# Editing an antibody Fv against a bacterial S1 domain

The target was the S1 motif domain of polyribonucleotide nucleotidyltransferase from Elusimicrobium minutum.

Target sequence: NKIYKGKVVSIQPFGAFVELIPGKDGLLHISEIDKKRINKVEDVLKMGDIVEVKVVEIDNNGKVRLSRK

Starting Fv, numbered sequentially along each chain: VH: QVQLVQSGAEVKKPGSSVKVSCKASGYTFTKYAIEWVRQAPGQGLEWMGIIYPYNRPTDYNQRFKGRVTITADESTSTAYMELSSLRSEDTAVYYCARGGYFLLFGMDLWGQGTLVTVSS VL: DIVMTQTPLSLSVTPGQPASISCRSSQSLLNLLGIYGLHWYLQKPGQSPQLLIYEATTLPSGVPDRFSGSGSGTDFTLKISRVEAEDVGVYYCMQSTQLPATFGQGTKLEIK

Here is the predicted structure of the unmutated complex.
Amino acid sequence: NKIYKGKVVSIQPFGAFVELIPGKDGLLHISEIDKKRINKVEDVLKMGDIVEVKVVEIDNNGKVRLSRK
Amino acid sequence: QVQLVQSGAEVKKPGSSVKVSCKASGYTFTKYAIEWVRQAPGQGLEWMGIIYPYNRPTDYNQRFKGRVTITADESTSTAYMELSSLRSEDTAVYYCARGGYFLLFGMDLWGQGTLVTVSS
Amino acid sequence: DIVMTQTPLSLSVTPGQPASISCRSSQSLLNLLGIYGLHWYLQKPGQSPQLLIYEATTLPSGVPDRFSGSGSGTDFTLKISRVEAEDVGVYYCMQSTQLPATFGQGTKLEIK
């Protein structure tokens, strides 16, 4: 629910991993990057980009899911 | 309920093709990968490939040398695996499974399996 | 491809006794995010495989805590602290750090 600034540390076909604090990454799934459907993650994000994201879910296994919508 | 339901068993002749379906329900289809794994009778598990249904990139085990094609239809929440140029050694149970976002979670949901028998 | 080697290939255990299964990979399974892409599955007789442990040590919700995973680098272990009749089946390790994903040969666990 909180908005964070994070750094893109990995680009994958299904999304980007975003480092929120050292050693703590969240997944920004491709469907959560923009309200508009995008074709490839690399069309809109690059390694090292600083993005504003919110934490939308922390699953049962401690994995952090992010959104930019 | 969260599940993957596969199409029924098939008997095929060598040289033909088979297409197995895998319908997802109870979760958001486009947020997870679908992976395919096969198991020959009395044998272990062999990974075949993966699709990410949102934008449909795929990756295949090269031992199948282009004989496998994996597709997904977002509107029906269904993935498909097609294996062409069938041989008797392709006789196996074929599973679809839901992968985590990066394969990092492993395959936490499996279909019931589809027996494909290839006999001359 | 990364080769996964399980030992033993077969295990016969008296109920209530511990069990241990080893999985060794031909190269490190540590990925760029600092996570081991090593997972364990149980395939009970006549059933589809089910996930027991992911990322070497983590139990998914619903898996009994008598199962535990450990290891690092190339050497990983699945332990069952007290084997129960329902634990019968074939155990597989799998790596997903590098595609193609690859499985160990399987370890068949039987009750004495």

All structures and outcomes here were computed rather than measured, so read every binding effect as a prediction.

## 1. Heavy T30I/Y54A

Heavy T30I/Y54A was predicted to be affinity-reducing. In the parent sequence (the best design so far), heavy Thr30 made a backbone hydrogen bond to target His29. Heavy Tyr54 lay against target Ile30, Ser31 and Arg37, with a backbone hydrogen bond to that arginine. The variant had no reliable bound pose. Losing the large ring was a plausible cause, though both edits came together.

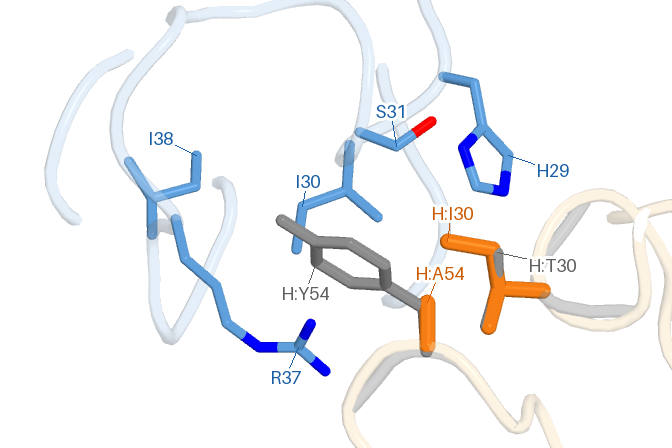
Heavy T30I/Y54A overlaid on the parent pose near target His29, Ile30, Ser31 and Arg37, with old side chains gray, new ones orange and target residues blue. Throughout, dashed lines are the polar contacts of just the one model drawn; the text goes by what most predictions agree on, which may be fewer bonds.

## 2. Heavy F102I and light Y54H

With heavy F102I and light Y54H, the complex was predicted to form less readily. Heavy Phe102 had rested on target Phe17 and Leu27, while light Tyr54 touched and hydrogen-bonded to target Asn61. The variant could not be placed confidently. Both replacements were smaller and may have fallen short of those partners.

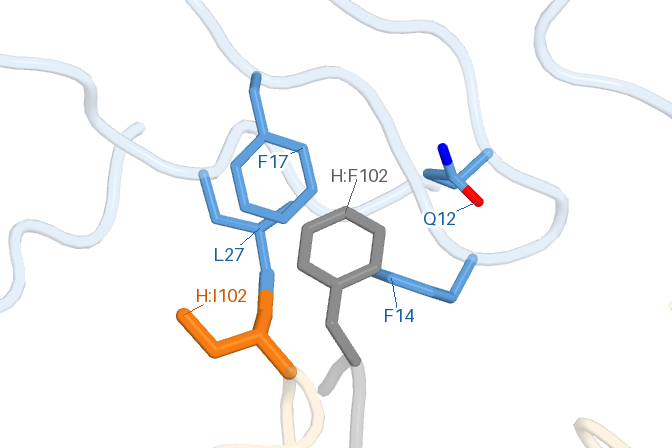
Heavy F102I beside target Phe14, Phe17 and Leu27.

## 3. Heavy Y54I/N55W and light P60S

Heavy Y54I/N55W with light P60S hurt predicted binding. The edits removed the heavy Tyr54 ring and put a bulky indole in place of heavy Asn55, which had hydrogen-bonded to the backbone of target Asn39. Light Pro60 had no steady contact, making the heavy edits the likelier cause, although no dependable pose emerged.

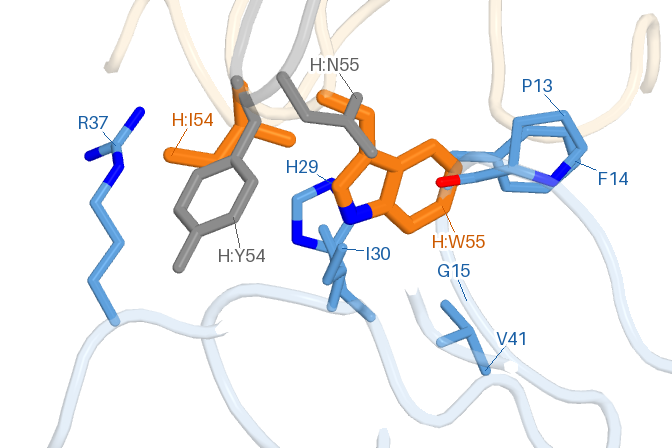
Heavy Y54I/N55W overlaid on the parent pose near target Pro13, Ile30 and Arg37.

## 4. Heavy Y101H and light L33V/S61K

Introducing heavy Y101H and light L33V/S61K gave looser modelled binding. Heavy Tyr101 had contacted target Phe14, Leu27, His29 and Arg65, hydrogen-bonding to the last. Light Leu33 had touched target Ser10 and Phe17, while light Ser61 had no regular partner. The new pose was uncertain, but shrinking two contact residues may have cost packing.

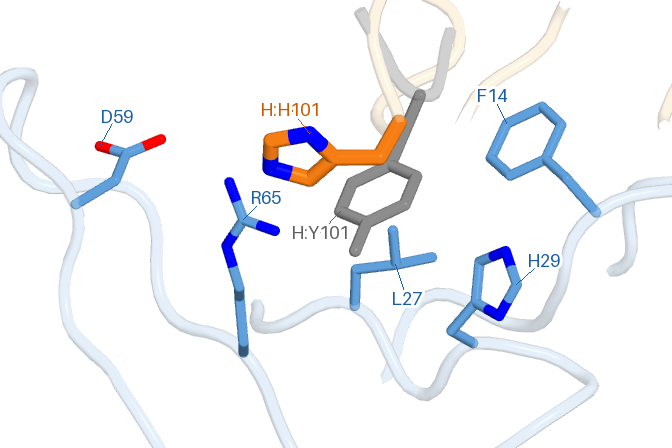
Heavy Y101H among target Phe14, Leu27, His29 and Arg65.

## 5. Heavy K31Y/Y101E/F102W

The prediction for heavy K31Y/Y101E/F102W was reduced affinity. Heavy Lys31 had leaned on target His29 and formed a salt bridge with target Glu32, which tyrosine could not replace. The heavy Tyr101 and Phe102 rings, both against target Leu27, changed too. Without a trustworthy pose, the three effects could not be separated.

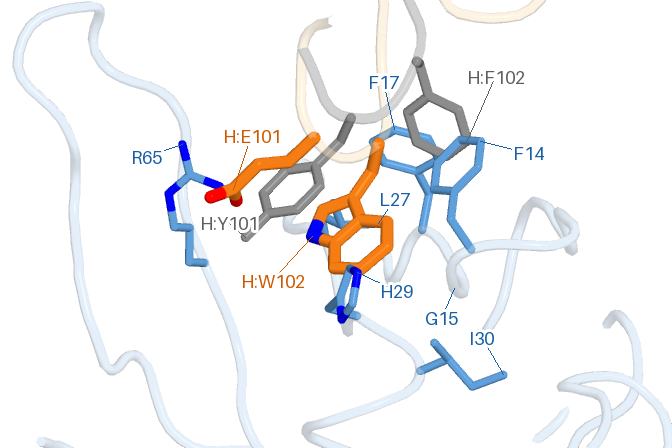
Heavy Y101E/F102W overlaid on the parent pose near target Phe17, Leu27 and Arg65.

## 6. Heavy K31N/F102L

After heavy K31N/F102L, the complex was expected to form less readily. Asparagine lacked the charge that had paired with target Glu32, and leucine offered no aromatic face to target Phe17 and Leu27. Either loss could have mattered, and the bound arrangement was unresolved.

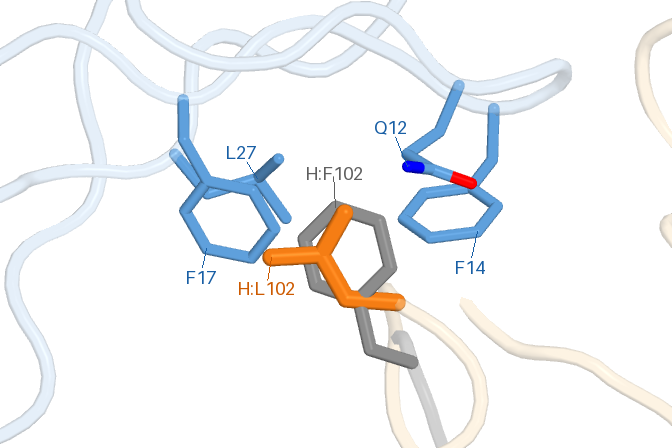
Heavy F102L overlaid on the parent pose near target Phe17 and Leu27.

## 7. Heavy Y101W and light Y54R/P60L

Heavy Y101W with light Y54R/P60L hurt computed binding. The two replaced tyrosines had hydrogen-bonded to target Arg65 and Asn61, respectively, while light Pro60 had no stable contact. No convincing pose emerged. Lost hydrogen bonds or the extra bulk of tryptophan were possible explanations.

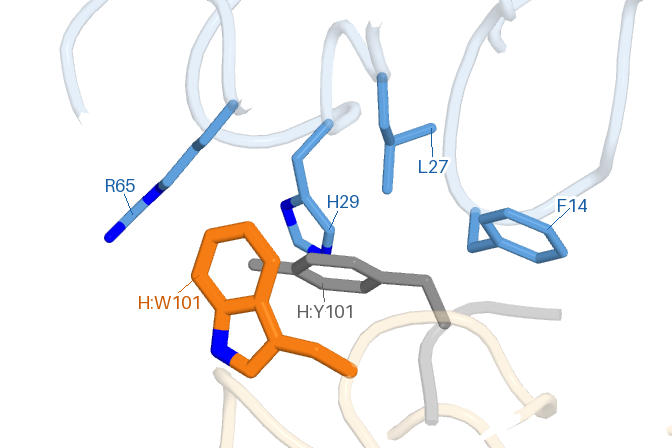
Heavy Y101W beside target Phe14, Leu27, His29 and Arg65.

## 8. Heavy T30I

Introducing heavy T30I alone gave tighter predicted binding, and this variant became the parent sequence. The backbone hydrogen bond to target His29 survived, and heavy Tyr54 gained one to the backbone of target Ile38. Isoleucine, branched like threonine but nonpolar, may have subtly settled the neighbouring loops, though its own contacts did not explain the gain. The result also pointed to heavy Y54A as the liability in variant 1.

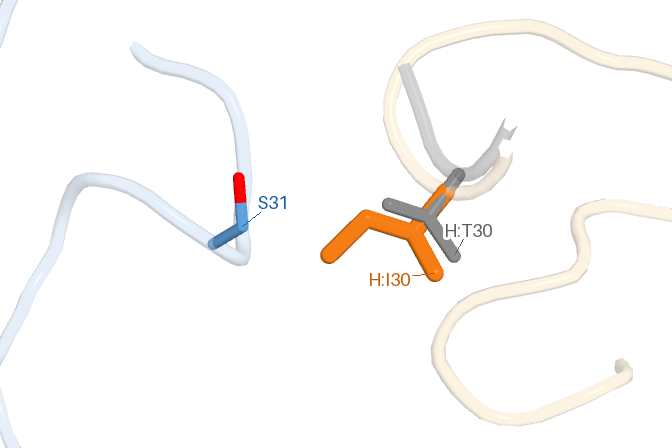
Heavy T30I next to target Ser31.

## 9. Heavy L104E and light L33R/I35H

Heavy L104E with light L33R/I35H was predicted to be affinity-enhancing, and all three edits were carried forward. Heavy Leu104 had lacked a steady contact, whereas glutamate formed a salt bridge with target Lys63. Light Arg33 kept leucine's contact with target Phe17 and added a salt bridge to target Asp25, though it sat near the like charge of target Lys63. Light His35, like the isoleucine before it, only grazed that lysine.

The backbone hydrogen bond to target His29 also shifted from heavy Ile30 to heavy Lys31. The new charge pairs probably drove the gain, but neither was tested alone.

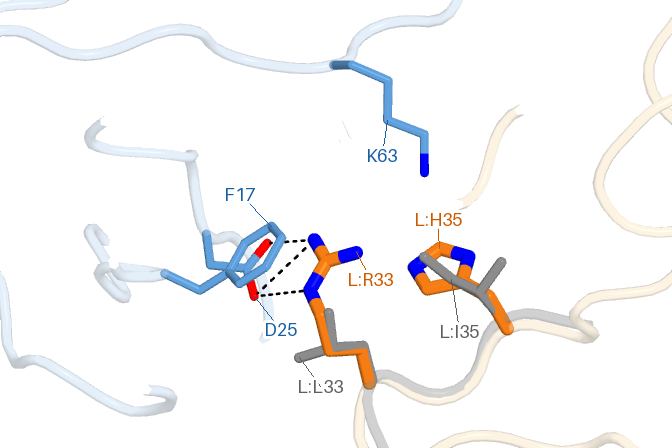
Light L33R/I35H near target Phe17, Asp25 and Lys63.

## 10. Heavy I30V/Y54L

With heavy I30V/Y54L, the complex was predicted to form far less readily. Heavy Ile30 had only brushed target His29 and Ser31, whereas heavy Tyr54 had packed against target Ile30, Ser31 and Arg37 and bonded to the target Ile38 backbone. The variant had no reliable pose. Leucine's lack of a ring and hydroxyl was the likelier problem.

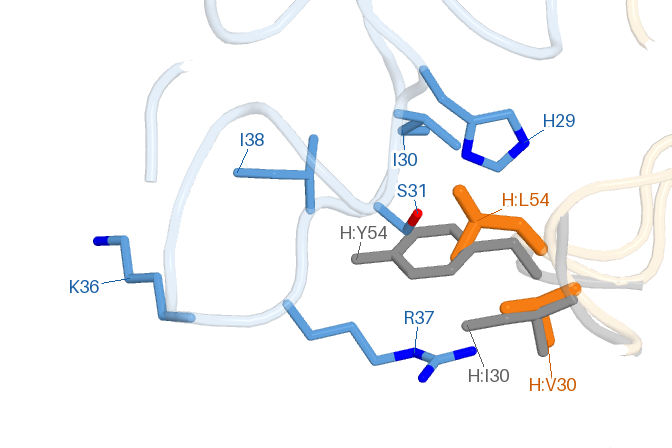
Heavy I30V/Y54L overlaid on the parent pose near target Ile30, Ser31, Arg37 and Ile38.

## 11. Heavy Y54G/F102W and light T58L

Heavy Y54G/F102W with light T58L badly hurt modelled binding. Glycine removed the heavy Tyr54 side chain entirely, and tryptophan may have crowded the site where heavy Phe102 met target Phe17, Leu27, Lys63 and Arg65. Light Thr58 had scarcely reached target Asn61. The new geometry was too uncertain to assign blame.

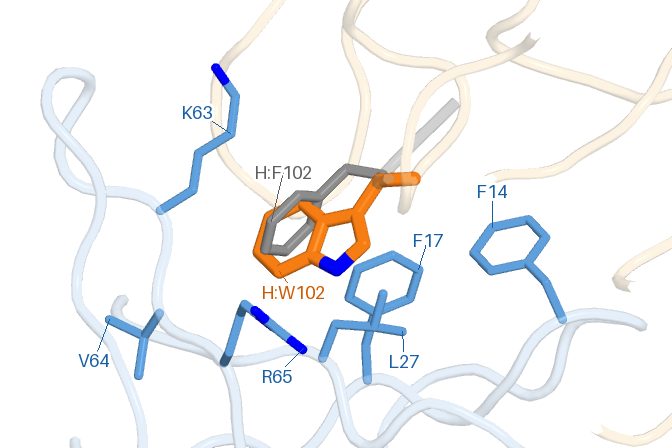
Heavy F102W among target Phe17, Leu27, Lys63 and Arg65.

## 12. Heavy N55M/P57M/F102V

Introducing heavy N55M/P57M/F102V gave much looser predicted binding. Heavy Asn55 had bonded to the target Asn39 backbone, and heavy Pro57 had skimmed target Pro13. No credible pose emerged. The methionines may have cost a hydrogen bond and loop rigidity, while valine was probably too small to fill the heavy Phe102 site.

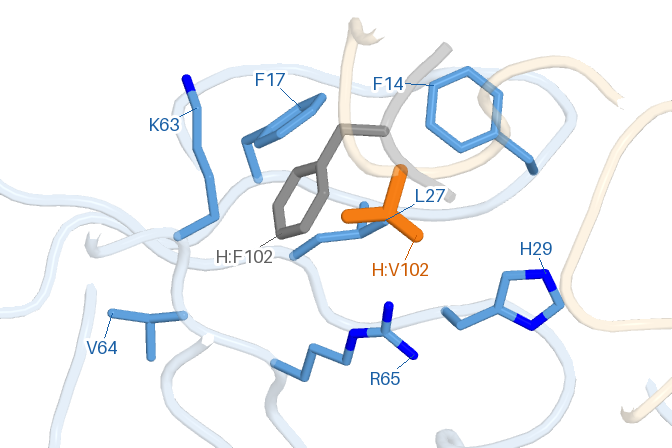
Heavy F102V overlaid on the parent pose near target Phe17, Leu27, Lys63 and Arg65.

## 13. Heavy Y101E/L103E

Heavy Y101E/L103E was predicted to be strongly affinity-enhancing, and both edits joined the parent sequence. Heavy Glu101 gave up tyrosine's contacts with target Leu27 and His29 but stayed against target Arg65, now with a salt bridge. Heavy Glu103 touched target Phe14, as leucine had.

Elsewhere, heavy Ile30 regained its backbone bond to target His29, and heavy Lys31 added packing against target Glu32. Heavy Tyr32 lost a hydrogen bond to target Arg65, and light Arg33 no longer sat close to target Lys63.

An acidic loop plausibly suited this basic patch, though neither edit was isolated. Heavy Y101E had also appeared in variant 5, so that setback likely reflected its companion edits or the earlier parent sequence.

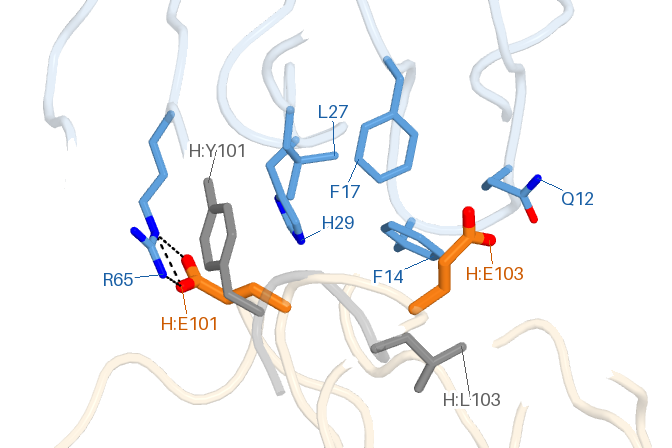
Heavy Y101E/L103E near target Phe14, Leu27, His29 and Arg65.

## 14. Heavy Y54A/E103R and light L32S

After heavy Y54A/E103R and light L32S, the complex was expected to form far less readily. Heavy Ala54 lost tyrosine's packing and both hydrogen bonds, only grazing target His29, Ile30 and Arg37. Heavy Arg103 traded contact with target Phe14 for a hydrogen bond to target Gln12. Light position 32 had no steady contact either way.

New contacts from heavy Asn55 and Pro57 to target Pro13, and from heavy Glu101 to target Leu27, apparently could not compensate. Both the missing ring and the charge reversal may have contributed.

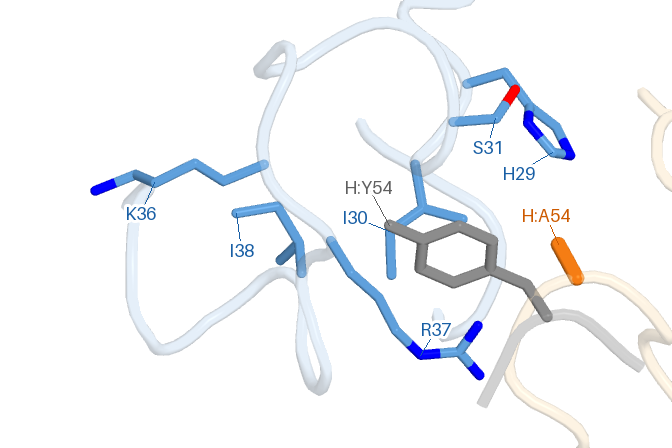
Heavy Y54A beside target His29, Ile30, Arg37 and Ile38.

## 15. Heavy I30M and light R33P

Introducing heavy I30M and light R33P gave far looser computed binding. Heavy Ile30 had made a backbone bond to target His29, and light Arg33 had engaged target Phe17 and Asp25. The variant could not be positioned reliably. Proline could not keep the salt bridge and may have distorted its loop, while methionine's share was unknown.

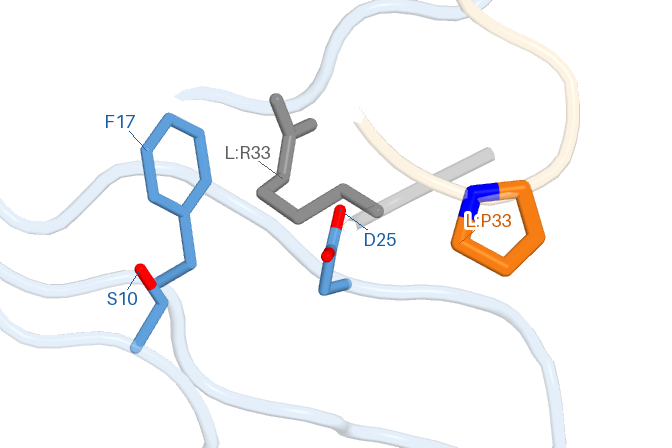
Light R33P overlaid on the parent pose near target Ser10, Phe17 and Asp25.

## What this target wants from a binder

The best design was variant 13, predicted to bind far better than the start. It carried heavy T30I/Y101E/L103E/L104E and light L33R/I35H.

Final sequence: VH: QVQLVQSGAEVKKPGSSVKVSCKASGYTFIKYAIEWVRQAPGQGLEWMGIIYPYNRPTDYNQRFKGRVTITADESTSTAYMELSSLRSEDTAVYYCARGGEFEEFGMDLWGQGTLVTVSS VL: DIVMTQTPLSLSVTPGQPASISCRSSQSLLNLRGHYGLHWYLQKPGQSPQLLIYEATTLPSGVPDRFSGSGSGTDFTLKISRVEAEDVGVYYCMQSTQLPATFGQGTKLEIK

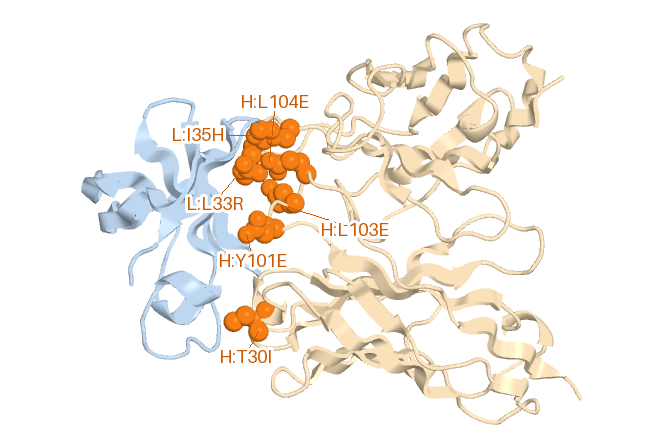
The final complex, with the target pale blue, the binder pale orange and side chains that differ from the start as orange spheres.

The predictions favored two aromatic anchors: heavy Tyr54 against target Ile30, Ser31 and Arg37, and heavy Phe102 against target Phe17 and Leu27. Heavy Tyr52 and Glu103 added packing on target Phe14, and isoleucine was preferred to threonine at heavy position 30.

Around these, they favored complementary charges. Heavy Glu101 met target Arg65, heavy Glu104 and light Glu55 met target Lys63, and heavy Glu74 met target Arg37. Heavy Lys31 and light Arg33 paired with target Glu32 and Asp25, respectively. Polar groups supplied hydrogen bonds, from heavy Asn55 to the target backbone at Ile38 and Asn39, light His35 to target Lys63, and light Tyr54 to target Asn61.

The predictions argued against shrinking heavy Tyr54, resizing heavy Phe102, replacing heavy Asn55 or light Tyr54, and removing the charge of heavy Lys31 or light Arg33. Those edits always came with others, so the cautions were firmest for heavy Tyr54 and Phe102, where several different replacements all appeared in weaker variants.